The target, a transporter from Brevibacillus: MAYNFPPGPPGGGNFPGPPPGPPPSTIPFRGFQQQRFSSFRPCLFRNTFVWLRNGNQFWFYPVFVVPGGASGYRWTGNRWRFYALEIRRVEHFACF

The starting design, an 86-residue minibinder: EESEEEIEEQFKAIKLILKLLKTMSTKEQKKEIAEEPHSFKFFLGKIEKKLKKRLKKEEPELFAVFKKIKKLEEKHMKKAAKKAKQ

The two are predicted to dock like this:
């Protein structure tokens, strides 16, 4: 099965909305992913679990990445909401 | 459709990204646009459709960044289209 290759944006004429369904129900083990990136670019259009330096954690779906941050959608527990995030606030993240 | 809360969250997100873009040189901005032009078009479209008037009124410096990035993205798309034709 081909997996782990990030999908491109859906449809050429439409920009991506949030994922059609909820994120994975399993919270990843933080020690499982040891790498830190200087950007969210490797996770573009992938479900990404984020651990903030302040202790908050959530699923994030980046659709736009720049140096220093990204925008996309954050899972609130029942829906995706548009959100942006600075790398400097992030302790760790992992995408799937 | 969208609640006031959702619009406020979108506006906060857009301001954060424009602030990051503002810290970059024009050369860096062009490089980022060339790497993911689709994503830039999406981001700019979000502003254009719903939040442009508010951004111009409340954040004129960030509005200038938006306008600059929009021009750079349009130039990139024209150049890419011309090169694809030869």
């Amino acid at each position: 099965m081909a997996y782990n290759f990030p999908p491109g944006p859906p449809g050429g004429g439409n920009f991506p909305g949030p994922p059609p369904g909820p994120p994975p129900s399993t919270i990843p083990f933080r020690g499982f992913q040891q790498q830190r990136f200087s950007s969210f670019r490797p996770c573009l259009f992938r479900n990404t679990f984020v651990w903030l330096r302040n202790g908050n954690q959530f699923w994030f779906y980046p659709v736009f990445v720049v140096p220093g941050g990204a925008s996309g959608y954050r899972w609130t527990g029942n829906r995706w909401r548009f959100y942006a995030l600075e790398i400097r606030r992030v302790e760790h993240f992992a995408c799937f | 459709e969208e609640s006031e809360e959702e619009i406020e969250e979108q506006f906060k997100a857009i301001k954060l990204i424009l602030k990051l873009l503002k810290t970059m040189s024009t050369k860096e901005q062009k490089k980022e646009i060339a790497e993911e032009p689709h994503s830039f078009k999406f981001f700019l479209g979000k502003i254009e459709k719903k939040l442009k008037k508010r951004l111009k009124k409340e954040e004129p410096e960030l509005f200038a960044v938006f306008k600059k990035i929009k021009k750079l993205e349009e130039k990139h798309m024209k150049k890419a289209a011309k090169k694809a034709k030869q």

The site lay mostly on the target's strands, where Phe64, Val66, Phe82 and Ala84 formed a nonpolar surface bordered by Arg41, Arg79, Arg81 and Glu86. Binder helix 1 lay across these strands, helix 2 reached the target's Arg41 and Pro67, and helix 3 met its Phe15, Phe64 and Phe82. All structures and outcomes here were computed, and none was measured. Each variant was made from the best design so far, called the parent sequence, and compared with it.

## Variant 1: A13E and F40I

With A13E and F40I, the design came out far behind in the prediction and could not be placed reliably on the target. Binder Ala13 had rested against the target's Phe82, Tyr83 and Ala84, and binder Phe40 against its Phe64. Burying a charge or losing an aromatic ring could each have been responsible.

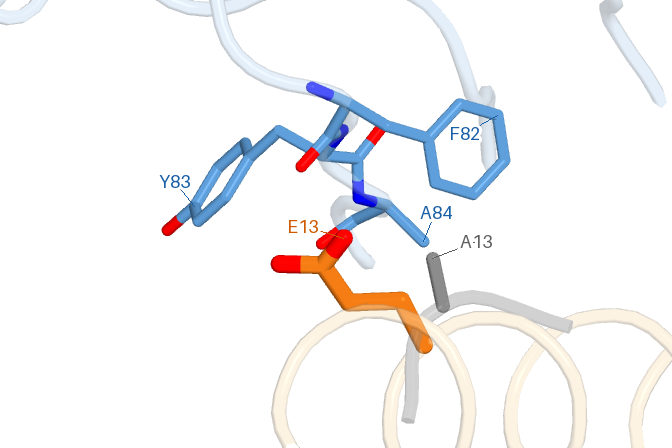
A13E, with the old side chain gray, the new one orange, and target Phe82, Tyr83 and Ala84 blue. Dashes in these pictures mark polar contacts in a single prediction; a bond that most other predictions lack is treated as absent in the text.

## Variant 2: E6K and F40Q

Pairing E6K with F40Q also put the design far behind, with no dependable binding geometry. The first change reversed a charge that had paired with target Arg79, and the second replaced the ring beside target Phe64 with a polar amide. Their effects could not be separated.

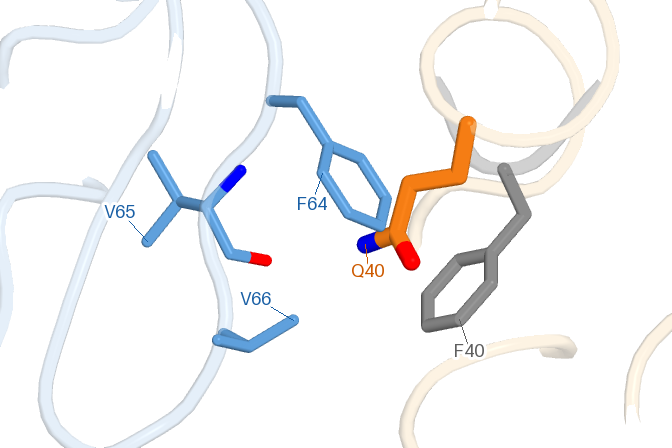
F40Q, overlaid on the parent's pose, with target Phe64, Val65 and Val66.

## Variant 3: E36Q

E36Q came out ahead in the prediction. Glu36, in a binder loop, had formed a salt bridge with target Arg41. Glutamine instead lay against target Phe64 and hydrogen-bonded to the backbone of target Val65. A neutral amide, able to donate hydrogen bonds, probably suited this nonpolar strand better. This variant became the parent sequence.

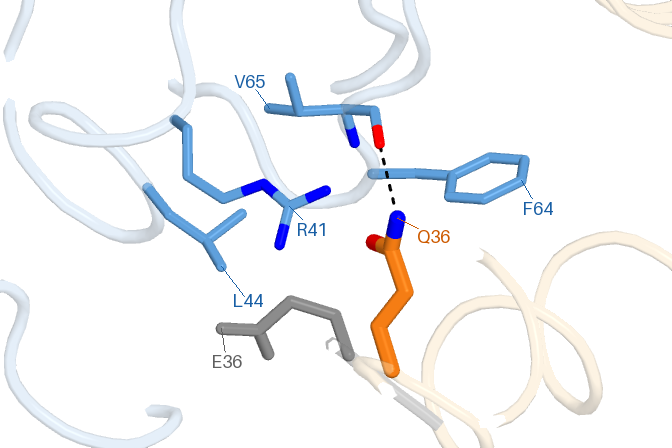
E36Q with target Arg41, Leu44, Phe64 and Val65.

## Variant 4: E6K and I17Y

Together, E6K and I17Y fell far behind, and the binder's placement became uncertain. Binder Ile17 had nestled among target Phe64, Ala70, Ser71 and Ala84, where tyrosine may have been too large. Equally, the new lysine may have been repelled by target Arg79 and Arg81.

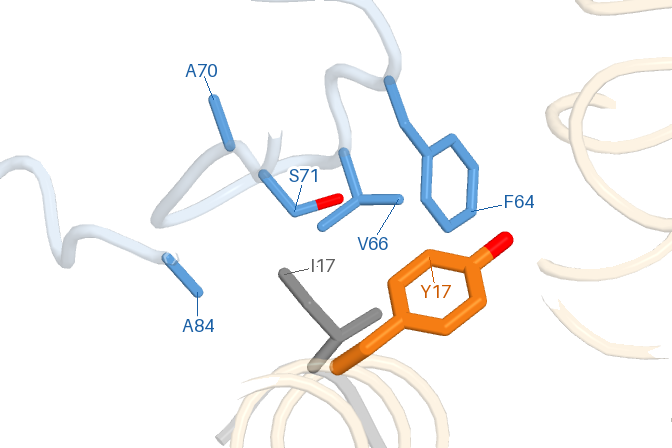
I17Y, overlaid on the parent's pose, with target Phe64, Ala70, Ser71 and Ala84.

## Variant 5: I17L

The prediction placed I17L behind the parent sequence. Leucine still touched target Phe64 and Ser71 but no longer reached Ala70 or Ala84. Since the two side chains are isomers, the fit seemed to depend on where the chain branched.

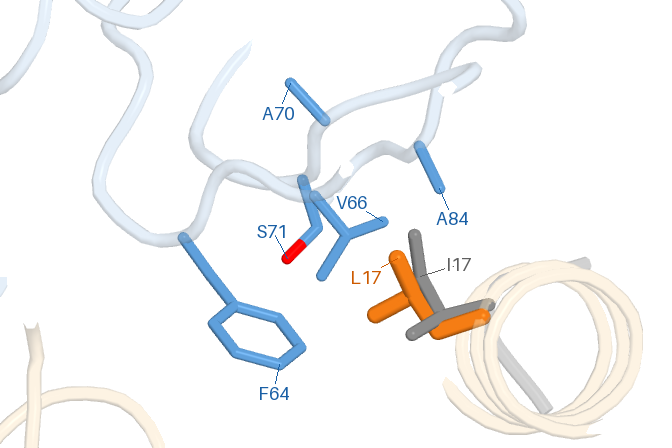
I17L among target Phe64, Val66, Ala70, Ser71 and Ala84.

## Variant 6: K46I

K46I, in helix 3, came out about level and was not kept. Isoleucine leaned on target Phe82 as lysine had, suggesting that this contact relied on hydrocarbon and had little need of the charge.

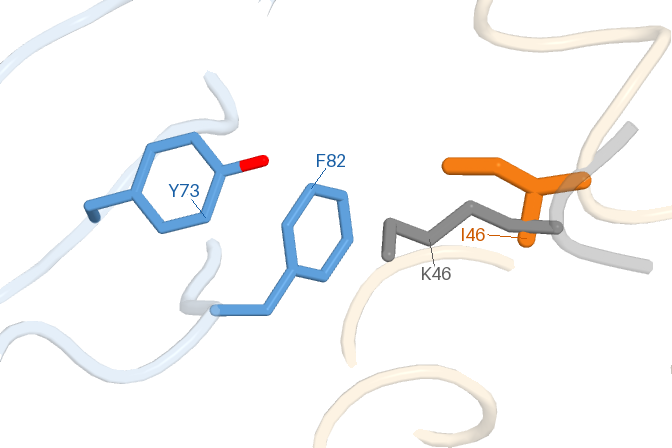
K46I beside target Tyr73 and Phe82.

## Variant 7: F43M

F43M, also in helix 3, finished behind. Methionine preserved the contact with target Phe64, although binder Ile17 lost touch with target Ala84. A flexible chain was probably a poor substitute for a rigid ring against an aromatic partner.

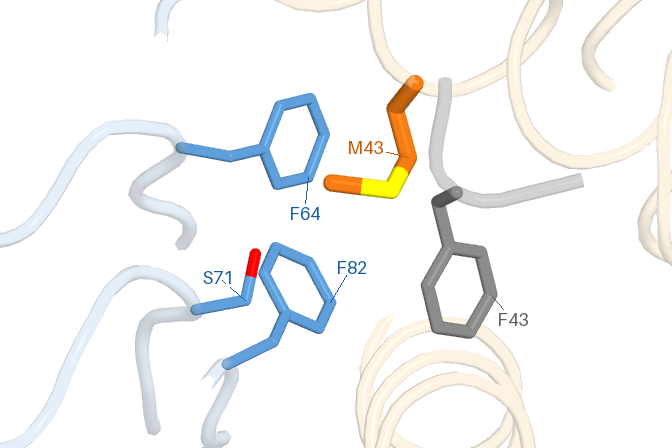
F43M with target Phe64, Ser71 and Phe82.

## Variant 8: E5F

E5F left the prediction essentially unchanged. Binder Glu5, early in helix 1, had only grazed target Arg81, whereas phenylalanine settled against it. The added contact brought no evident benefit, and the parent sequence stayed.

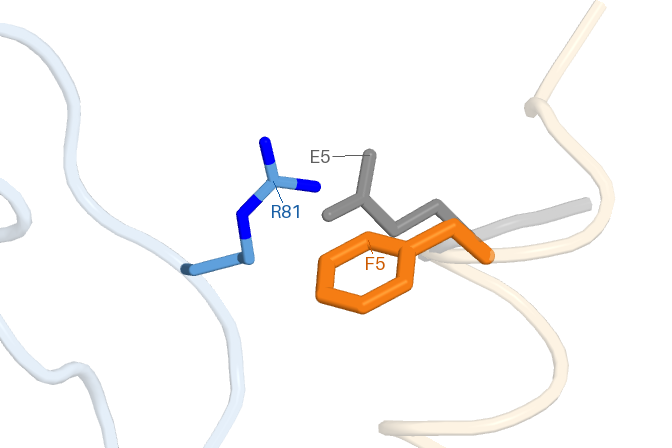
E5F beside target Arg81.

## Variant 9: L20Y

L20Y came out far behind in the prediction. Tyrosine retained leucine's contacts with target Val66 and Gly68 and added a hydrogen bond to target Glu86, so the contacts alone did not explain the loss. Possibly the ring was too bulky this close to the target's backbone.

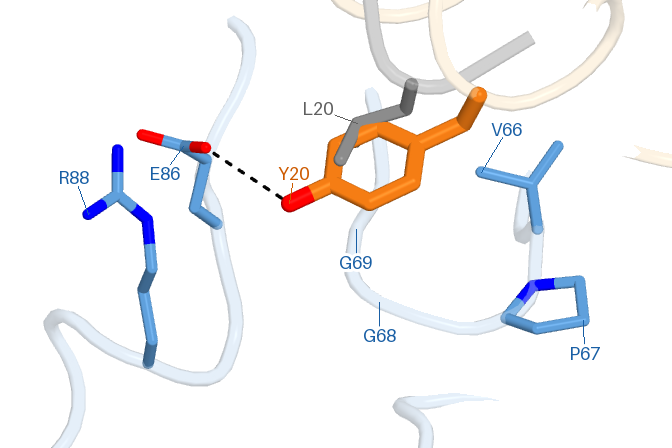
L20Y with target Val66, Gly68, Glu86 and Arg88.

## Variant 10: L16H

Changing helix 1 with L16H left the design far behind. Leucine had covered target Ala84, Leu85 and Glu86, while histidine reached only Glu86, forming a hydrogen bond. That bond apparently could not repay the lost nonpolar packing.

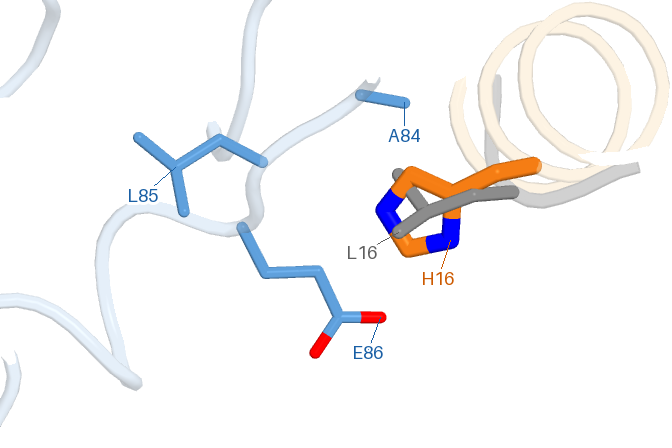
L16H against target Ala84, Leu85 and Glu86.

## Variant 11: E9Q and L21F

The variant carrying E9Q and L21F trailed far behind. Binder position 9 lost its faint contact with target Phe82, while position 21 went from brushing target Val66 to pressing on both Val66 and Phe64. Crowding by the ring or loss of the charge might have been to blame.

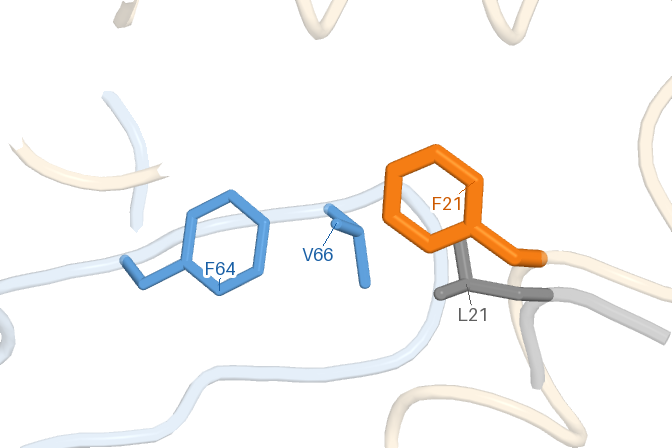
L21F beside target Phe64 and Val66.

## Variant 12: F40Y

F40Y ran about even with the parent sequence and was not adopted. Tyrosine met target Phe64 as phenylalanine had, so this helix 3 position appeared to have room for a hydroxyl on its ring.

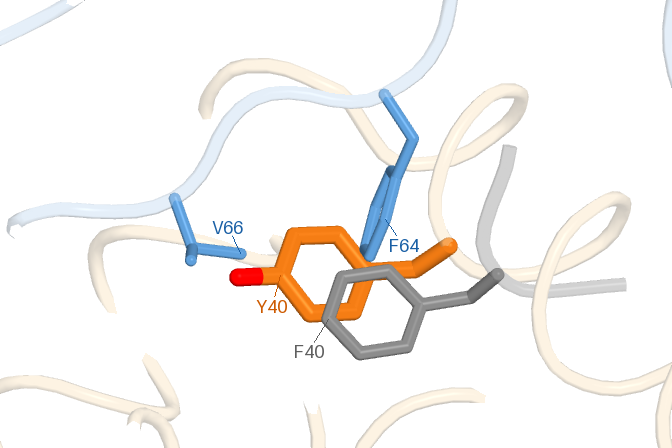
F40Y beside target Phe64 and Val66.

## Variant 13: E32Q and F42Y

Combining E32Q with F42Y made little difference to the prediction, and neither was kept. Binder residue 32 exchanged its salt bridge to target Arg41 for a hydrogen bond. The ring at binder position 42 stayed on target Phe15 and touched Pro16 in place of Val63. Each position thus held on to a familiar partner.

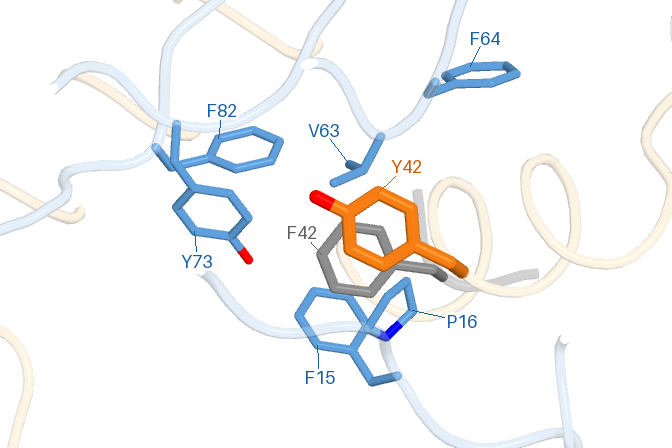
F42Y with target Phe15, Pro16 and Val63.

## Variant 14: F43Y

F43Y came out behind in the prediction. The ring still met target Phe64, so the contacts offered no clear cause. The hydroxyl may have been costly to bury here, unlike at binder position 40.

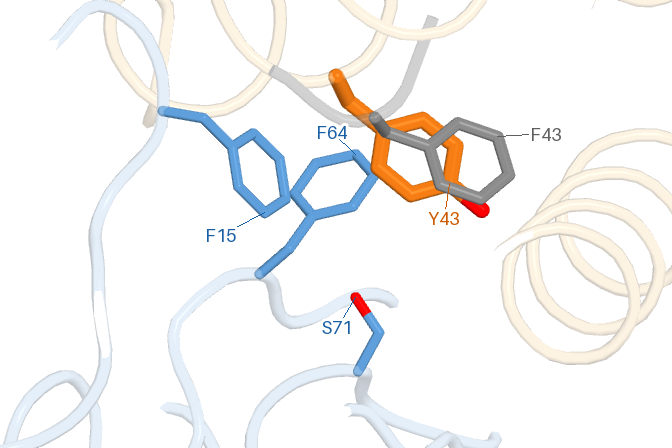
F43Y with target Phe15, Phe64 and Ser71.

## Variant 15: F43E

With F43E, the design again fell behind. Glutamate made no lasting contact with the target, and the binder shifted, its Ile17 leaving target Ala84 and its Met24 leaving target Pro67. New contacts elsewhere apparently did not make up for the missing ring on target Phe64.

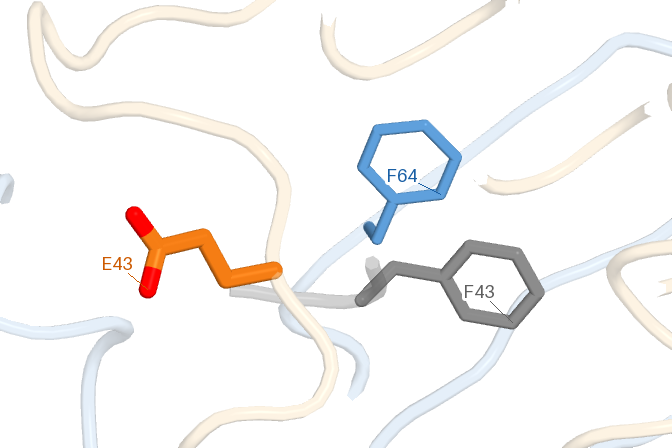
F43E beside target Phe64.

## Variant 16: L20F and L21F

The double change L20F and L21F landed far behind. Binder Phe20 added target Glu86 to the old leucine contacts, and binder Phe21 lay on target Phe64 and Val66, but binder Ile17 lost target Ala70. Both positions had now carried rings in other variants that fell far behind, hinting that bulk disturbed the seating of helix 1.

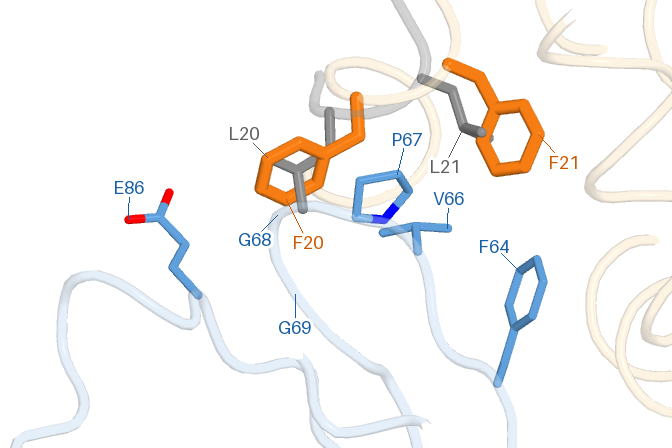
L20F and L21F with target Phe64, Val66, Gly68 and Glu86.

## Variant 17: Q36D and F43V

Q36D with F43V came out far behind in the prediction. The shorter, charged aspartate lost glutamine's contact with target Phe64 and its hydrogen bond to target Val65. Valine still touched target Phe64, but without a ring. Both changes plausibly contributed.

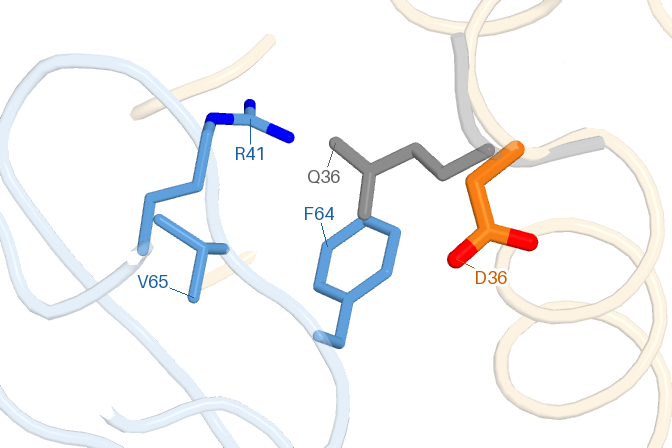
Q36D with target Arg41, Phe64 and Val65.

## Variant 18: E9D and K46I

E9D and K46I together came out ahead. Where binder Glu9 had only skimmed target Phe82, aspartate rested on it and formed a salt bridge with target Arg81. Binder position 46 moved from target Phe82 to Phe15, and binder Glu5 replaced Glu6 as the partner of target Arg79. Because K46I alone had been level, the gain probably came from E9D, by itself or in concert with the isoleucine. Both changes entered the parent sequence.

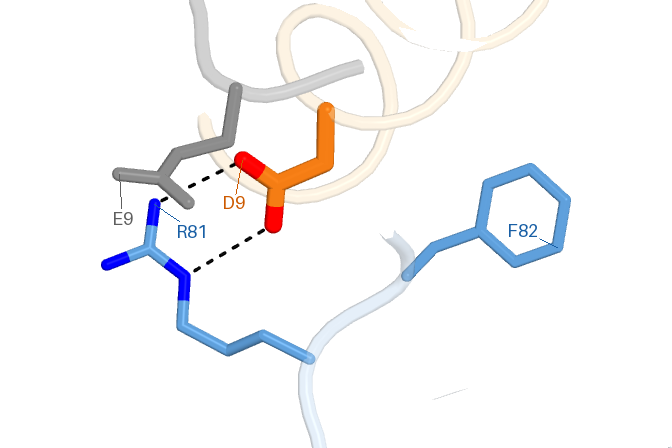
E9D beside target Arg81 and Phe82.

## Variant 19: L16I and E32L

L16I with E32L finished about level with the new parent sequence and was not retained. Binder Ile16 kept leucine's contacts with target Ala84 and Glu86. Binder positions 32 and 35 lost their salt bridges to target Arg41, while binder Leu32 lay against target Val66 and Pro67. Added nonpolar packing may have offset the lost charge pairs.

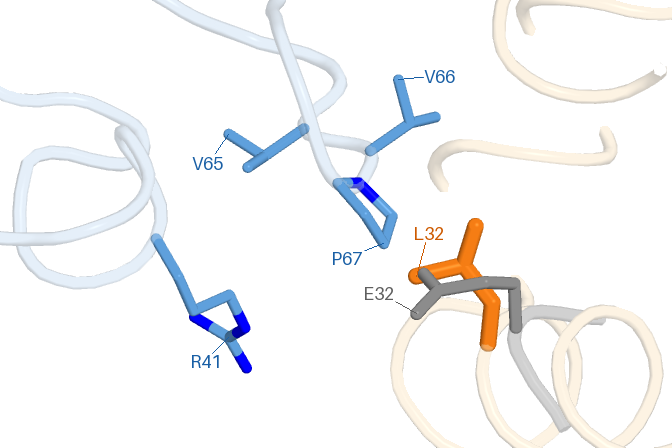
E32L with target Arg41, Val65, Val66 and Pro67.

## The final design

The best design was variant 18, carrying E9D, E36Q and K46I: EESEEEIEDQFKAIKLILKLLKTMSTKEQKKEIAEQPHSFKFFLGIIEKKLKKRLKKEEPELFAVFKKIKKLEEKHMKKAAKKAKQ

It came out far ahead of the starting design in the prediction, and its interface was modelled with confidence.

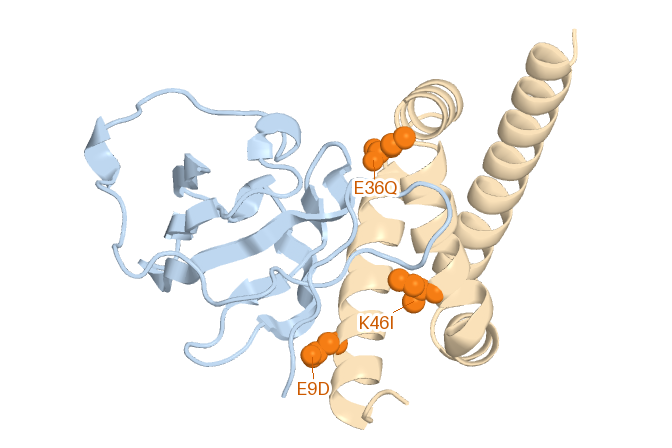
The final complex, with the target pale blue, the binder pale orange, and the side chains changed by E9D, E36Q and K46I as orange spheres.

## What this target wanted

The predictions favored closely fitting aliphatic side chains along binder helix 1: alanine at 13 against target Phe82 and Ala84, leucine or perhaps isoleucine at 16, isoleucine at 17 against target Phe64, Ala70 and Ser71, and leucine at 20 against target Val66. Around target Phe64, they favored phenylalanine at binder position 43, phenylalanine or tyrosine at 40, and glutamine at 36, which bonded to the target's backbone. At the rim, the favored design set binder Glu5 and Asp9 against the target's Arg79 and Arg81 patch. Binder positions 5, 32, 42 and 46 appeared more tolerant.

The predictions argued against tyrosine at binder position 20, histidine at 16, leucine at 17, and every replacement tried at 43. Rings at 17 or 21, a charge at 13, lysine at 6 and nonaromatic residues at 40 were also suspect, although each was tested only alongside another change. Extra contacts did not by themselves improve predicted binding, which seemed to depend on a snug nonpolar core with polar partners placed around its edge.